The target was glycine cleavage system H protein from *Chromobacterium violaceum*, possibly shown here as one domain of the full protein.

Target sequence: MSNIPAELKYVDSHEWLRLEADGSVTVGITAHAQELLGDIVFVELPKVGASLAKDEQAGVVESVKAASDVYCPIAGEVLAVNEELEGEPELANSDPYGDGWFFKIKPANAADLNGLMDAAAYAKEIGA

Starting binder, a 63-residue minibinder: DVRKEIKLIFRAFRLTKYDEDPRLEVIKLYAAYNKSKGKERRYYEKELYKFFRKYRKLIRLVR

Here is the predicted structure of the unmutated complex.
Amino acid sequence: MSNIPAELKYVDSHEWLRLEADGSVTVGITAHAQELLGDIVFVELPKVGASLAKDEQAGVVESVKAASDVYCPIAGEVLAVNEELEGEPELANSDPYGDGWFFKIKPANAADLNGLMDAAAYAKEIGA
Amino acid sequence: DVRKEIKLIFRAFRLTKYDEDPRLEVIKLYAAYNKSKGKERRYYEKELYKFFRKYRKLIRLVR
């Protein structure tokens, strides 16, 4: 059963976004995305300090099955990247919503999150 | 610097839509490198650099 946390926002390219208490936004890939990808062996993360436009490619995931782009669905500046994920890419498989997070941004406009799918819409999108 | 070279070779394979067999080969070597320590890690590092040298022309296209 795919896990789709109720508090997150989602996009059809299978990224999740969490608005944090400090106003930052954490981005990762969904449980559904990692199921489709299989075993993840390498991740490329954005550079801290980079300004990302809406839907700009922020990174790449390489799995035994495929390579997949990771996008930043809302505009923002990269505050941090998950360096543990770089050394242990399988965290994206085992804990996609926790220790498997990819990067964190300062959103250009936090209201941009309102245009993204909630958990129910995403569940319908993936046929769950 | 293994990680920088691995980043470049994956990018090269993606951009050129290269054959899957070399991509799978480097995935196996890199996974073994990451899980190894000491002499074993140095062995896989040497195997990875042989692989990067084999594809140096391709890597140069994305540098």

Every structure and every change in binding described here was computed by a model; none was measured in an experiment.

Variant Phe52Tyr, scored against the target: a predicted loss in affinity. The replacement sat in helix 3 of the binder, and the starting design remained the incumbent. The model could not place either version on the target with confidence, so no contact explained the result. Tyrosine keeps the aromatic ring but adds a polar hydroxyl, which may have been unwelcome if the ring was buried within the binder itself.

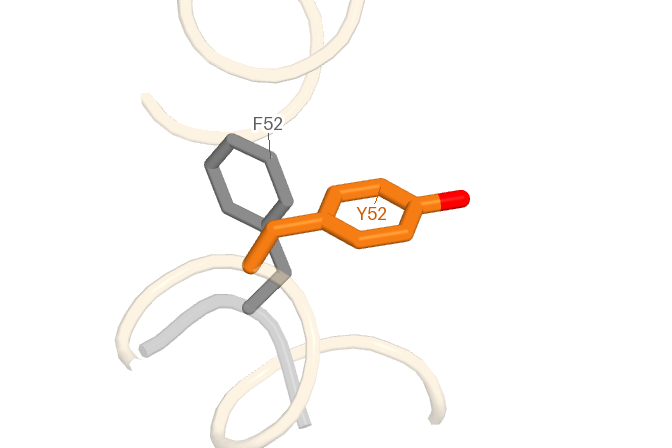
Close-up of Phe52Tyr, with the old side chain in gray and the new one in orange; target residues would be blue, but none is close enough to be drawn. Dashes in these pictures mark polar contacts in a single prediction; a bond that most other predictions lack is treated as absent in the text.

Once the Phe10Asn variant was considered, binding of the binder to the target was expected to decrease relative to the incumbent, which stayed in place. Position 10 lies in helix 1 of the binder. Again neither version had a trustworthy placement, so the contacts were silent. The replacement exchanged a large, greasy ring for a small polar group, and the likely cost was lost hydrophobic surface.

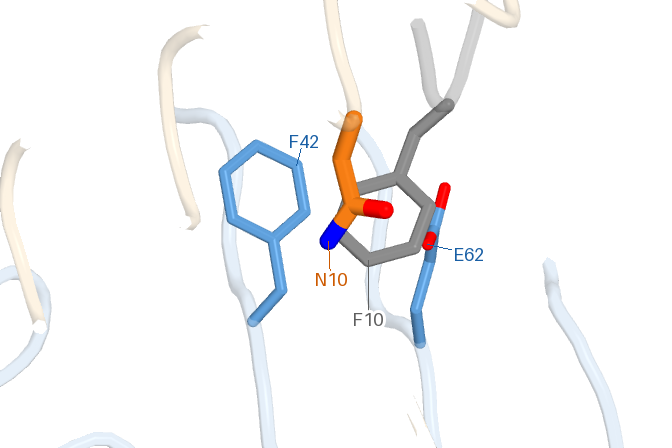
Close-up of Phe10Asn, with the target's Phe42 and Glu62 drawn.

In the event of Arg11Phe, affinity for the target would probably decrease, and the incumbent was kept. This was the neighboring position in helix 1, and here the change ran the other way, from a charged side chain to a hydrophobic one. No reliable pose was available before or after. A plausible reading is that the binder missed the positive charge, since the target carries many acidic residues.

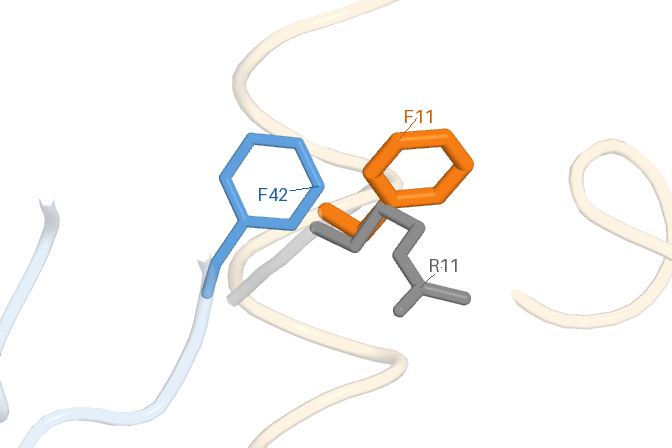
Close-up of Arg11Phe, with the old binder laid onto the new pose and the target's Phe42 drawn.

The next variant combined Arg3Glu, Phe10Pro and Tyr30Pro. Against the incumbent, this trio was predicted to leave the binder a poorer binder, so it was not carried forward. Positions 3 and 10 are in helix 1 and position 30 is in helix 2. The model had no dependable placement for any of them. Proline fits badly inside a helix, and two were introduced at once, which may have disturbed the fold. The charge reversal at position 3 could also have contributed, and the trial could not separate the three.

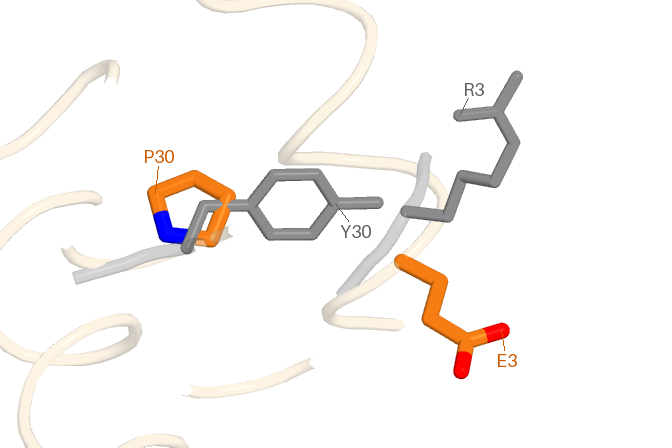
Close-up of Arg3Glu and Tyr30Pro, with the old binder laid onto the new pose; no target residue is close enough to be drawn.

With Lys28Tyr in place, predicted binding stayed about level, and the incumbent was retained. Residue 28 belongs to helix 2 of the binder. The incumbent still lacked a confident pose, and in the variant Tyr28 made no lasting contact with the target. A side chain that does not touch the partner would be expected to matter little, even when a charge is exchanged for a ring.

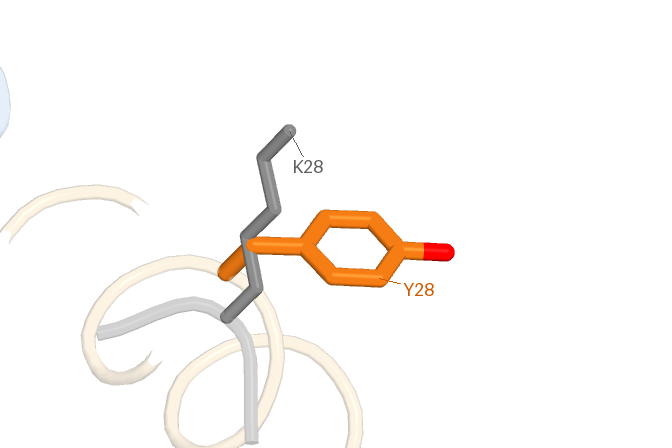
Close-up of Lys28Tyr; no target residue is close enough to be drawn.

Variant Phe10Leu, Arg11Glu and Tyr30Leu, scored against the target: a predicted loss in affinity. The incumbent stood. Two aromatic side chains became smaller aliphatic ones, and a positive charge in helix 1 became negative. No contact could be assigned with confidence on either side of the change. The reversed charge may have been repelled by the acidic target, but the three replacements came together and none can be blamed alone.

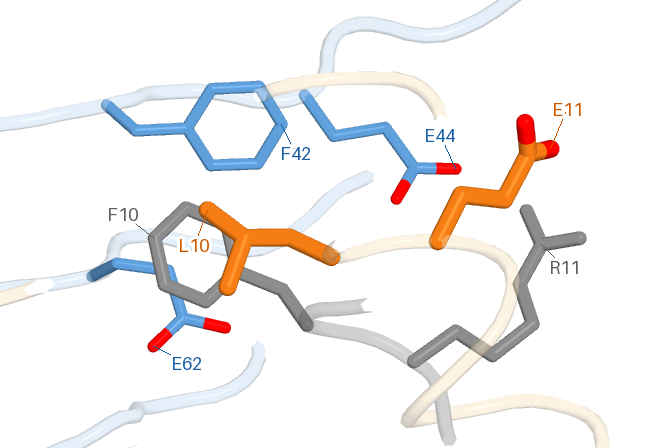
Close-up of Phe10Leu and Arg11Glu, with the target's Phe42, Glu44 and Glu62 drawn.

Once the variant carrying Arg3Tyr, Ile6Ala and Val26Leu was considered, binding of the binder to the target was expected to increase greatly relative to the incumbent, and it became the new incumbent. Before it, none of these residues had a confident position. Now the binder's Tyr3 packed against Phe42 and Glu86 of the target, hydrogen-bonded to the backbone of Val43, and formed another hydrogen bond with Glu86. The binder's Ala6 also rested on Phe42, while Leu26 made no lasting contact. Tyrosine can stack on a hydrophobic surface and hydrogen-bond as well, which probably suited this patch, although the trial did not isolate its share.

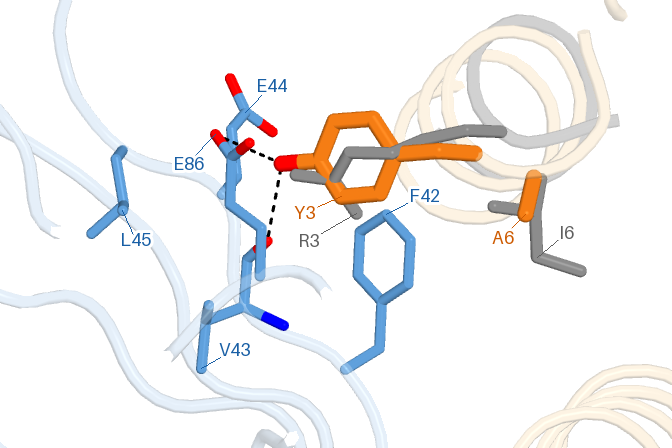
Close-up of Arg3Tyr and Ile6Ala, with the target's Phe42, Val43, Glu44, Leu45 and Glu86 drawn.

In the event of Pro22Ala, affinity for the target would probably increase, and this variant took over as the incumbent. Position 22 is in helix 2 of the binder, and neither proline nor alanine held any steady contact with the target. The gain therefore did not come from a new contact at this site. Alanine is much friendlier to a helix than proline, so a better-formed helix 2 is a reasonable inference.

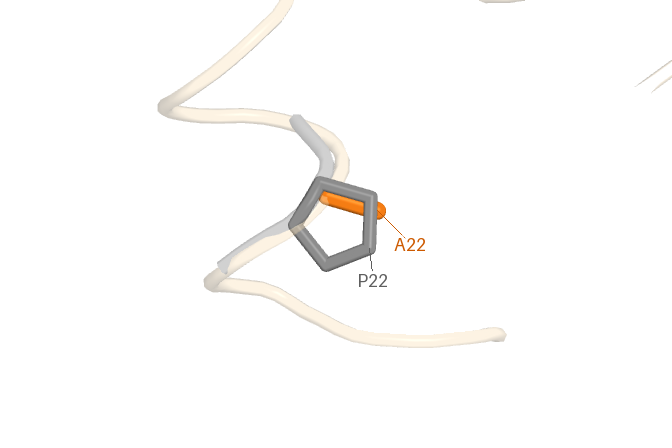
Close-up of Pro22Ala; no target residue is close enough to be drawn.

Against the incumbent, Lys7Gln was predicted to leave the binder essentially unchanged, and the incumbent was kept. Both Lys7 and Gln7, in helix 1, packed against the target's Phe42 and Glu44. Elsewhere, the hydrogen bond from the binder's Tyr3 to Glu86 disappeared. The preserved packing may account for the level result, and it suggests that the positive charge at position 7 was not essential.

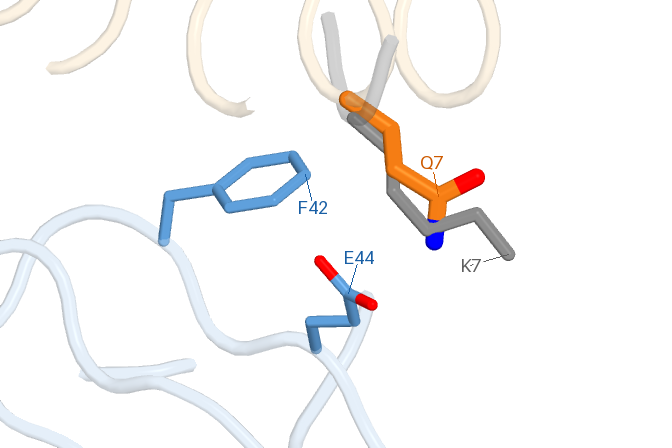
Close-up of Lys7Gln, with the target's Phe42 and Glu44 drawn.

With Glu20Pro in place, predicted binding fell, and the incumbent was retained. Residue 20 is in helix 2 and met nothing on the target in either form. The binder's Arg23 even gained a hydrogen bond to the backbone of the target's Ala66, so the contacts do not explain the loss. Proline's poor fit within helices offers a possible reason.

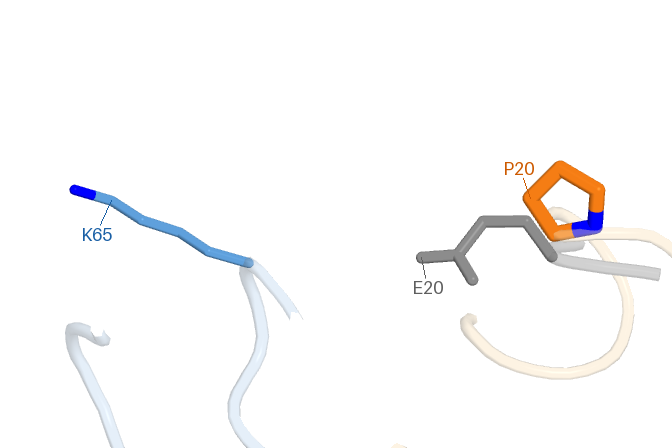
Close-up of Glu20Pro, with the target's Lys65 drawn.

Variant Ile27Leu, Arg42Glu and Arg53Asn, scored against the target: a predicted loss in affinity, with no change of incumbent. The binder's Ile27, in helix 2, had packed on Val41, Glu62 and Val64 of the target; Leu27 kept the first two and lost Val64. Arg42 and Arg53, in helix 3, touched nothing before or after replacement. Arg23 also stopped packing on Ala66, and Asn34 lost its hydrogen bond to the backbone of Val41. Weaker packing around helix 2 may have been to blame, though the trial did not show which replacement caused it.

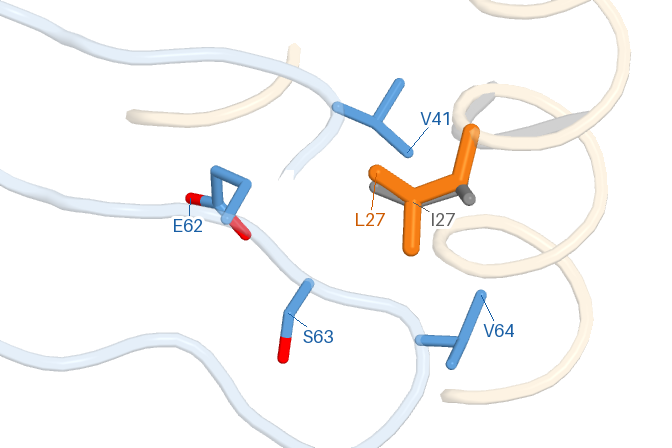
Close-up of Ile27Leu, with the target's Val41, Glu62, Ser63 and Val64 drawn.

Once the Ile27Phe variant was considered, binding of the binder to the target was expected to decrease sharply relative to the incumbent, which survived. This time position 27 changed alone. Phe27 still packed on the target's Val41 and Val64, but it exchanged Glu62 for Ser63. Arg23 gained a hydrogen bond to the backbone of Val64, which evidently did not compensate. Phenylalanine is bulkier than isoleucine, and the space here was probably too tight for it.

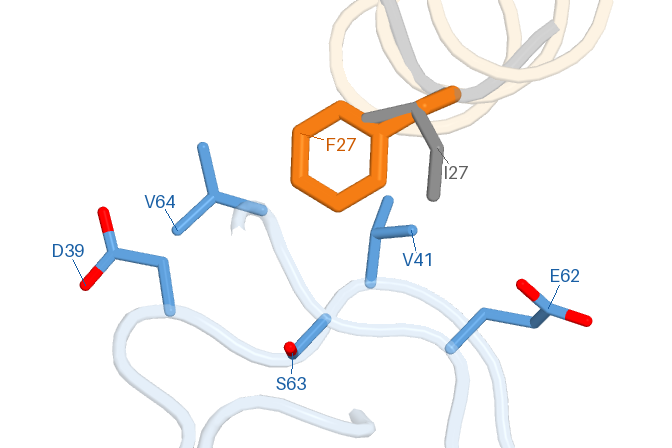
Close-up of Ile27Phe, with the target's Asp39, Val41, Glu62, Ser63 and Val64 drawn.

In the event of Ala31Met, affinity for the target would probably decrease, and the incumbent stayed. Both side chains, in helix 2, packed on the target's Val41. Around them the interface shifted: Tyr30 gained a hydrogen bond to the backbone of Glu86 and Asn34 packed on Gly87, but Tyr3 lost its hydrogen bond to Glu86, Ile27 its packing on Glu62, and Tyr30 its packing on Val41. The longer methionine may have pushed neighboring contacts out of place.

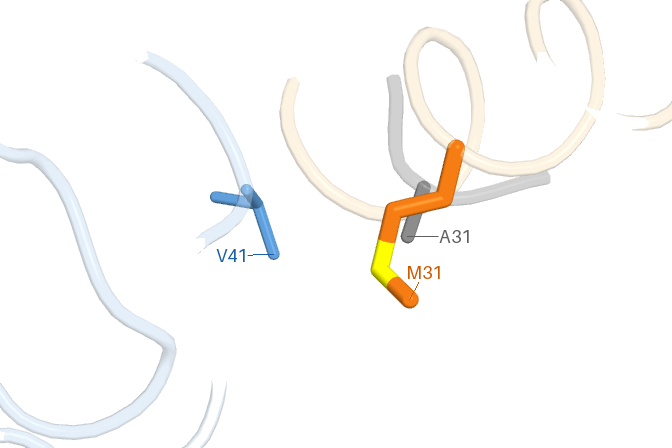
Close-up of Ala31Met, with the target's Val41 drawn.

Against the incumbent, the combination of Ile27Leu, Arg42Glu and Arg63Gln was predicted to leave the binder a poorer binder, so it was dropped. Leu27 again kept Val41 and Glu62 of the target but lost Val64. The binder's residues 42, in helix 3, and 63, in the tail, made no steady contact in either form. Arg23 gained a hydrogen bond to the backbone of Val64 and Leu24 packed on that residue, while Tyr3 lost its hydrogen bond to Glu86, Arg23 its packing on Ala66 and Ala31 its packing on Val41. The losses may have outweighed the gains, but the replacements remained entangled.

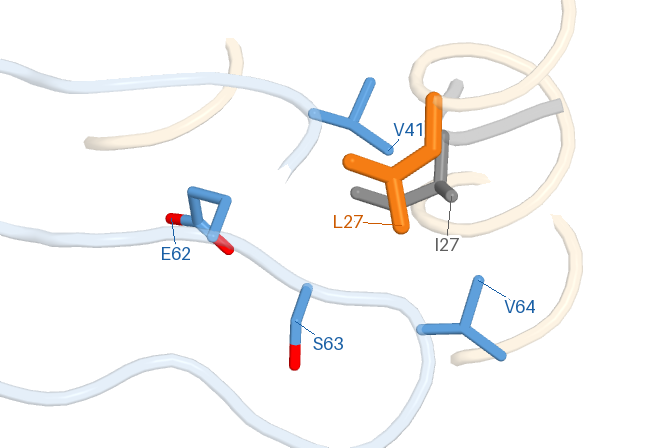
Close-up of Ile27Leu, with the target's Val41, Glu62, Ser63 and Val64 drawn.

With Ala6Gly, Ile27Thr and Ala31Leu in place, predicted binding fell heavily, and the incumbent held. In the incumbent, Ala6 packed on the target's Phe42, Ile27 on Val41, Glu62 and Val64, and Ala31 on Val41. The variant no longer had a confident placement, so its new contacts cannot be listed. Threonine is more polar than isoleucine and may have suited the hydrophobic patch poorly, but the three changes cannot be told apart.

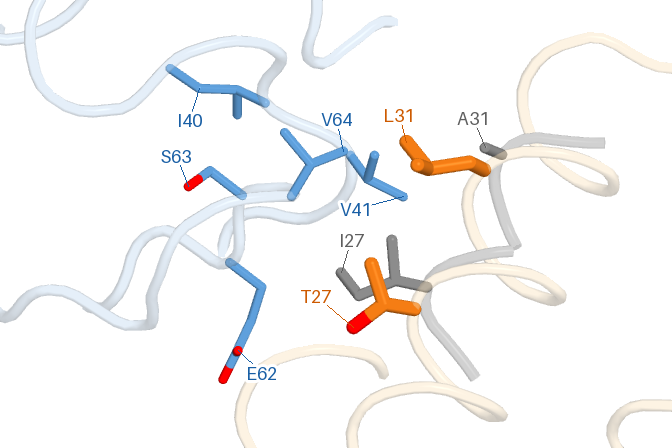
Close-up of Ile27Thr and Ala31Leu, with the variant laid onto the earlier design's pose and the target's Ile40, Val41, Glu62, Ser63 and Val64 drawn.

Variant Tyr3Thr, Arg11Gln and Leu24Phe, scored against the target: a large predicted loss in affinity. The incumbent remained. Thr3 still packed on the target's Phe42, but the packing on Glu86 and the hydrogen bonds to Glu86 and the backbone of Val43 were gone. Arg11 had formed a salt bridge with Glu44, and uncharged Gln11 made no steady contact. Leu24 had only grazed Val64, and Phe24 did not hold even that. The loss of both the aromatic ring and the charge pair probably hurt, in unknown proportions.

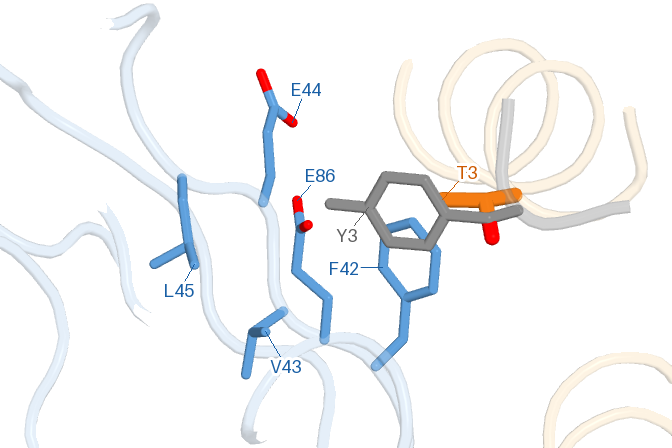
Close-up of Tyr3Thr, with the target's Phe42, Val43, Glu44, Leu45 and Glu86 drawn.

Once the variant with Tyr3Trp, Arg23Tyr and Asn34Tyr was considered, binding of the binder to the target was expected to decrease greatly relative to the incumbent, which was kept. There, Tyr3 made the contacts already described, Arg23 formed a salt bridge with the target's Glu62, bonded to the backbone of Ser63 and packed on Ala66, and Asn34 hydrogen-bonded to the backbone of Val41. With the replacements, the model lost its confident pose. Replacing Arg23 removed a charge that had faced an acid, a likely contributor, but not one the trial isolated.

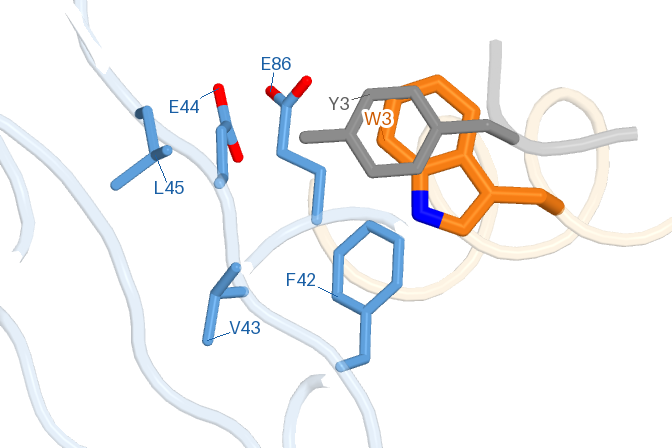
Close-up of Tyr3Trp, with the target's Phe42, Val43, Glu44, Leu45 and Glu86 drawn.

In the event of Asp19Pro, Leu48Ile and Arg60Lys together, affinity for the target would probably increase, and this variant became the incumbent. Position 19 is in the loop before helix 2, while 48 and 60 are in helix 3. None of the three touched the target steadily before or after, so the contacts do not explain the gain. Proline is often well tolerated in loops, and it may have steadied this one, but the credit cannot be divided.

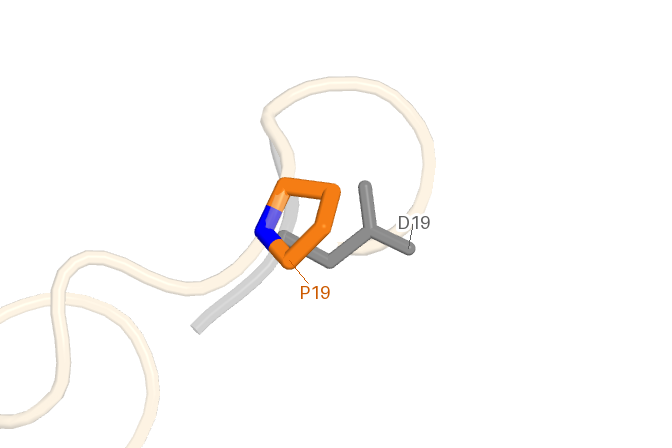
Close-up of Asp19Pro; no target residue is close enough to be drawn.

Against the incumbent, Ile27Met was predicted to leave the binder a poorer binder, and the incumbent was not displaced. Met27 packed on the target's Val41, Ser63 and Val64, having given up Glu62. Tyr30 gained a hydrogen bond to the backbone of Glu86 and Asn34 packed on Gly87. In return, Arg23 lost its packing on Ala66, Ala31 its packing on Val41, and Asn34 its hydrogen bond to the backbone of Val41. Methionine is longer and more flexible than isoleucine, and it probably filled this site less neatly.

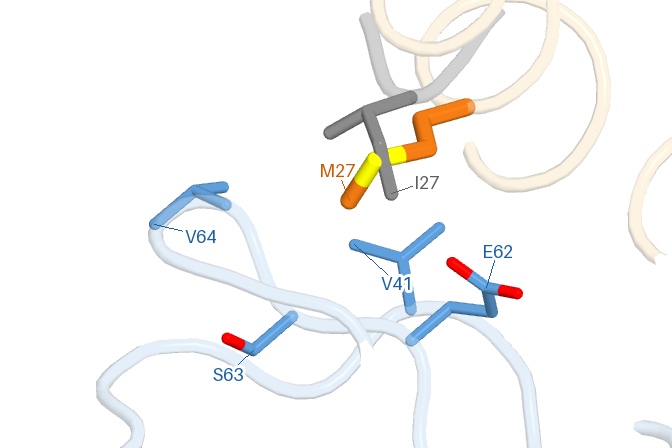
Close-up of Ile27Met, with the target's Val41, Glu62, Ser63 and Val64 drawn.

The overall best design was therefore the incumbent that carried Arg3Tyr, Ile6Ala, Val26Leu, Pro22Ala, Asp19Pro, Leu48Ile and Arg60Lys. Its predicted binding was far better than the starting binder's, and its pose was confident.

Final binder: DVYKEAKLIFRAFRLTKYPEDARLELIKLYAAYNKSKGKERRYYEKEIYKFFRKYRKLIKLVR

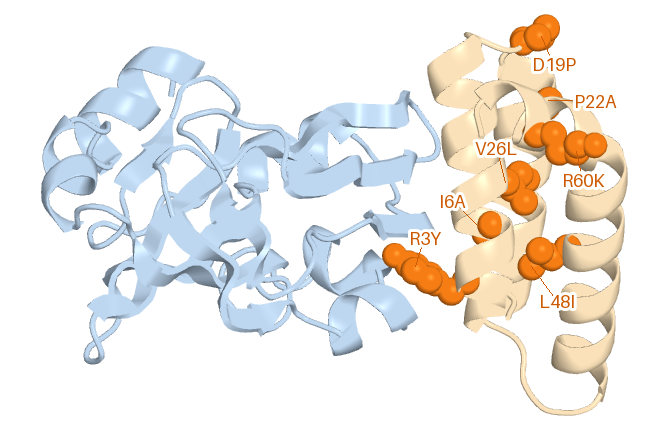
The whole final complex, with the target in pale blue, the binder in pale orange, and the side chains that differ from the start shown as orange spheres.

What, then, did the predictions favor against this target? They favored a binder that covers a hydrophobic strand patch, centered on the target's Val41 and Phe42, and answers the acids around it with positive charge.

In helix 1, the predictions favored tyrosine at position 3, for Phe42, Glu86 and the backbone of Val43. Threonine and tryptophan there appeared only in groups that fared much worse, so the case is suggestive. The hydrogen bond to Glu86 seems dispensable, as it is absent from the final design. Small Ala6 sat against Phe42, and position 7 accepted lysine or glutamine equally. Phe10 packed on Phe42 and Glu62 in the final pose; asparagine alone was worse there. Arg11 paired with Glu44, and phenylalanine alone was worse. Arg14, never varied, paired with Glu44 and Glu62.

In helix 2, Ile27 was the most thoroughly tested position. Phenylalanine and methionine each lost ground alone, and leucine and threonine did so in company, so a compact, branched, hydrophobic side chain looks best. Ala31 should probably stay small, since methionine alone was worse. Arg23 paired with Glu62, Tyr30 packed on Val41 and Phe42, and Asn34 bonded to the backbone of Val41; these three were replaced only in groups, so their individual worth is less certain.

Finally, the predictions favored care with residues that never touch the target. Replacing proline with alanine inside helix 2 helped, and adding proline at position 20 hurt, while proline in the preceding loop came with a gain shared among three changes. The things to avoid are acidic side chains facing Glu44 and Glu62, oversized ones at positions 27 and 31, and prolines within the helices.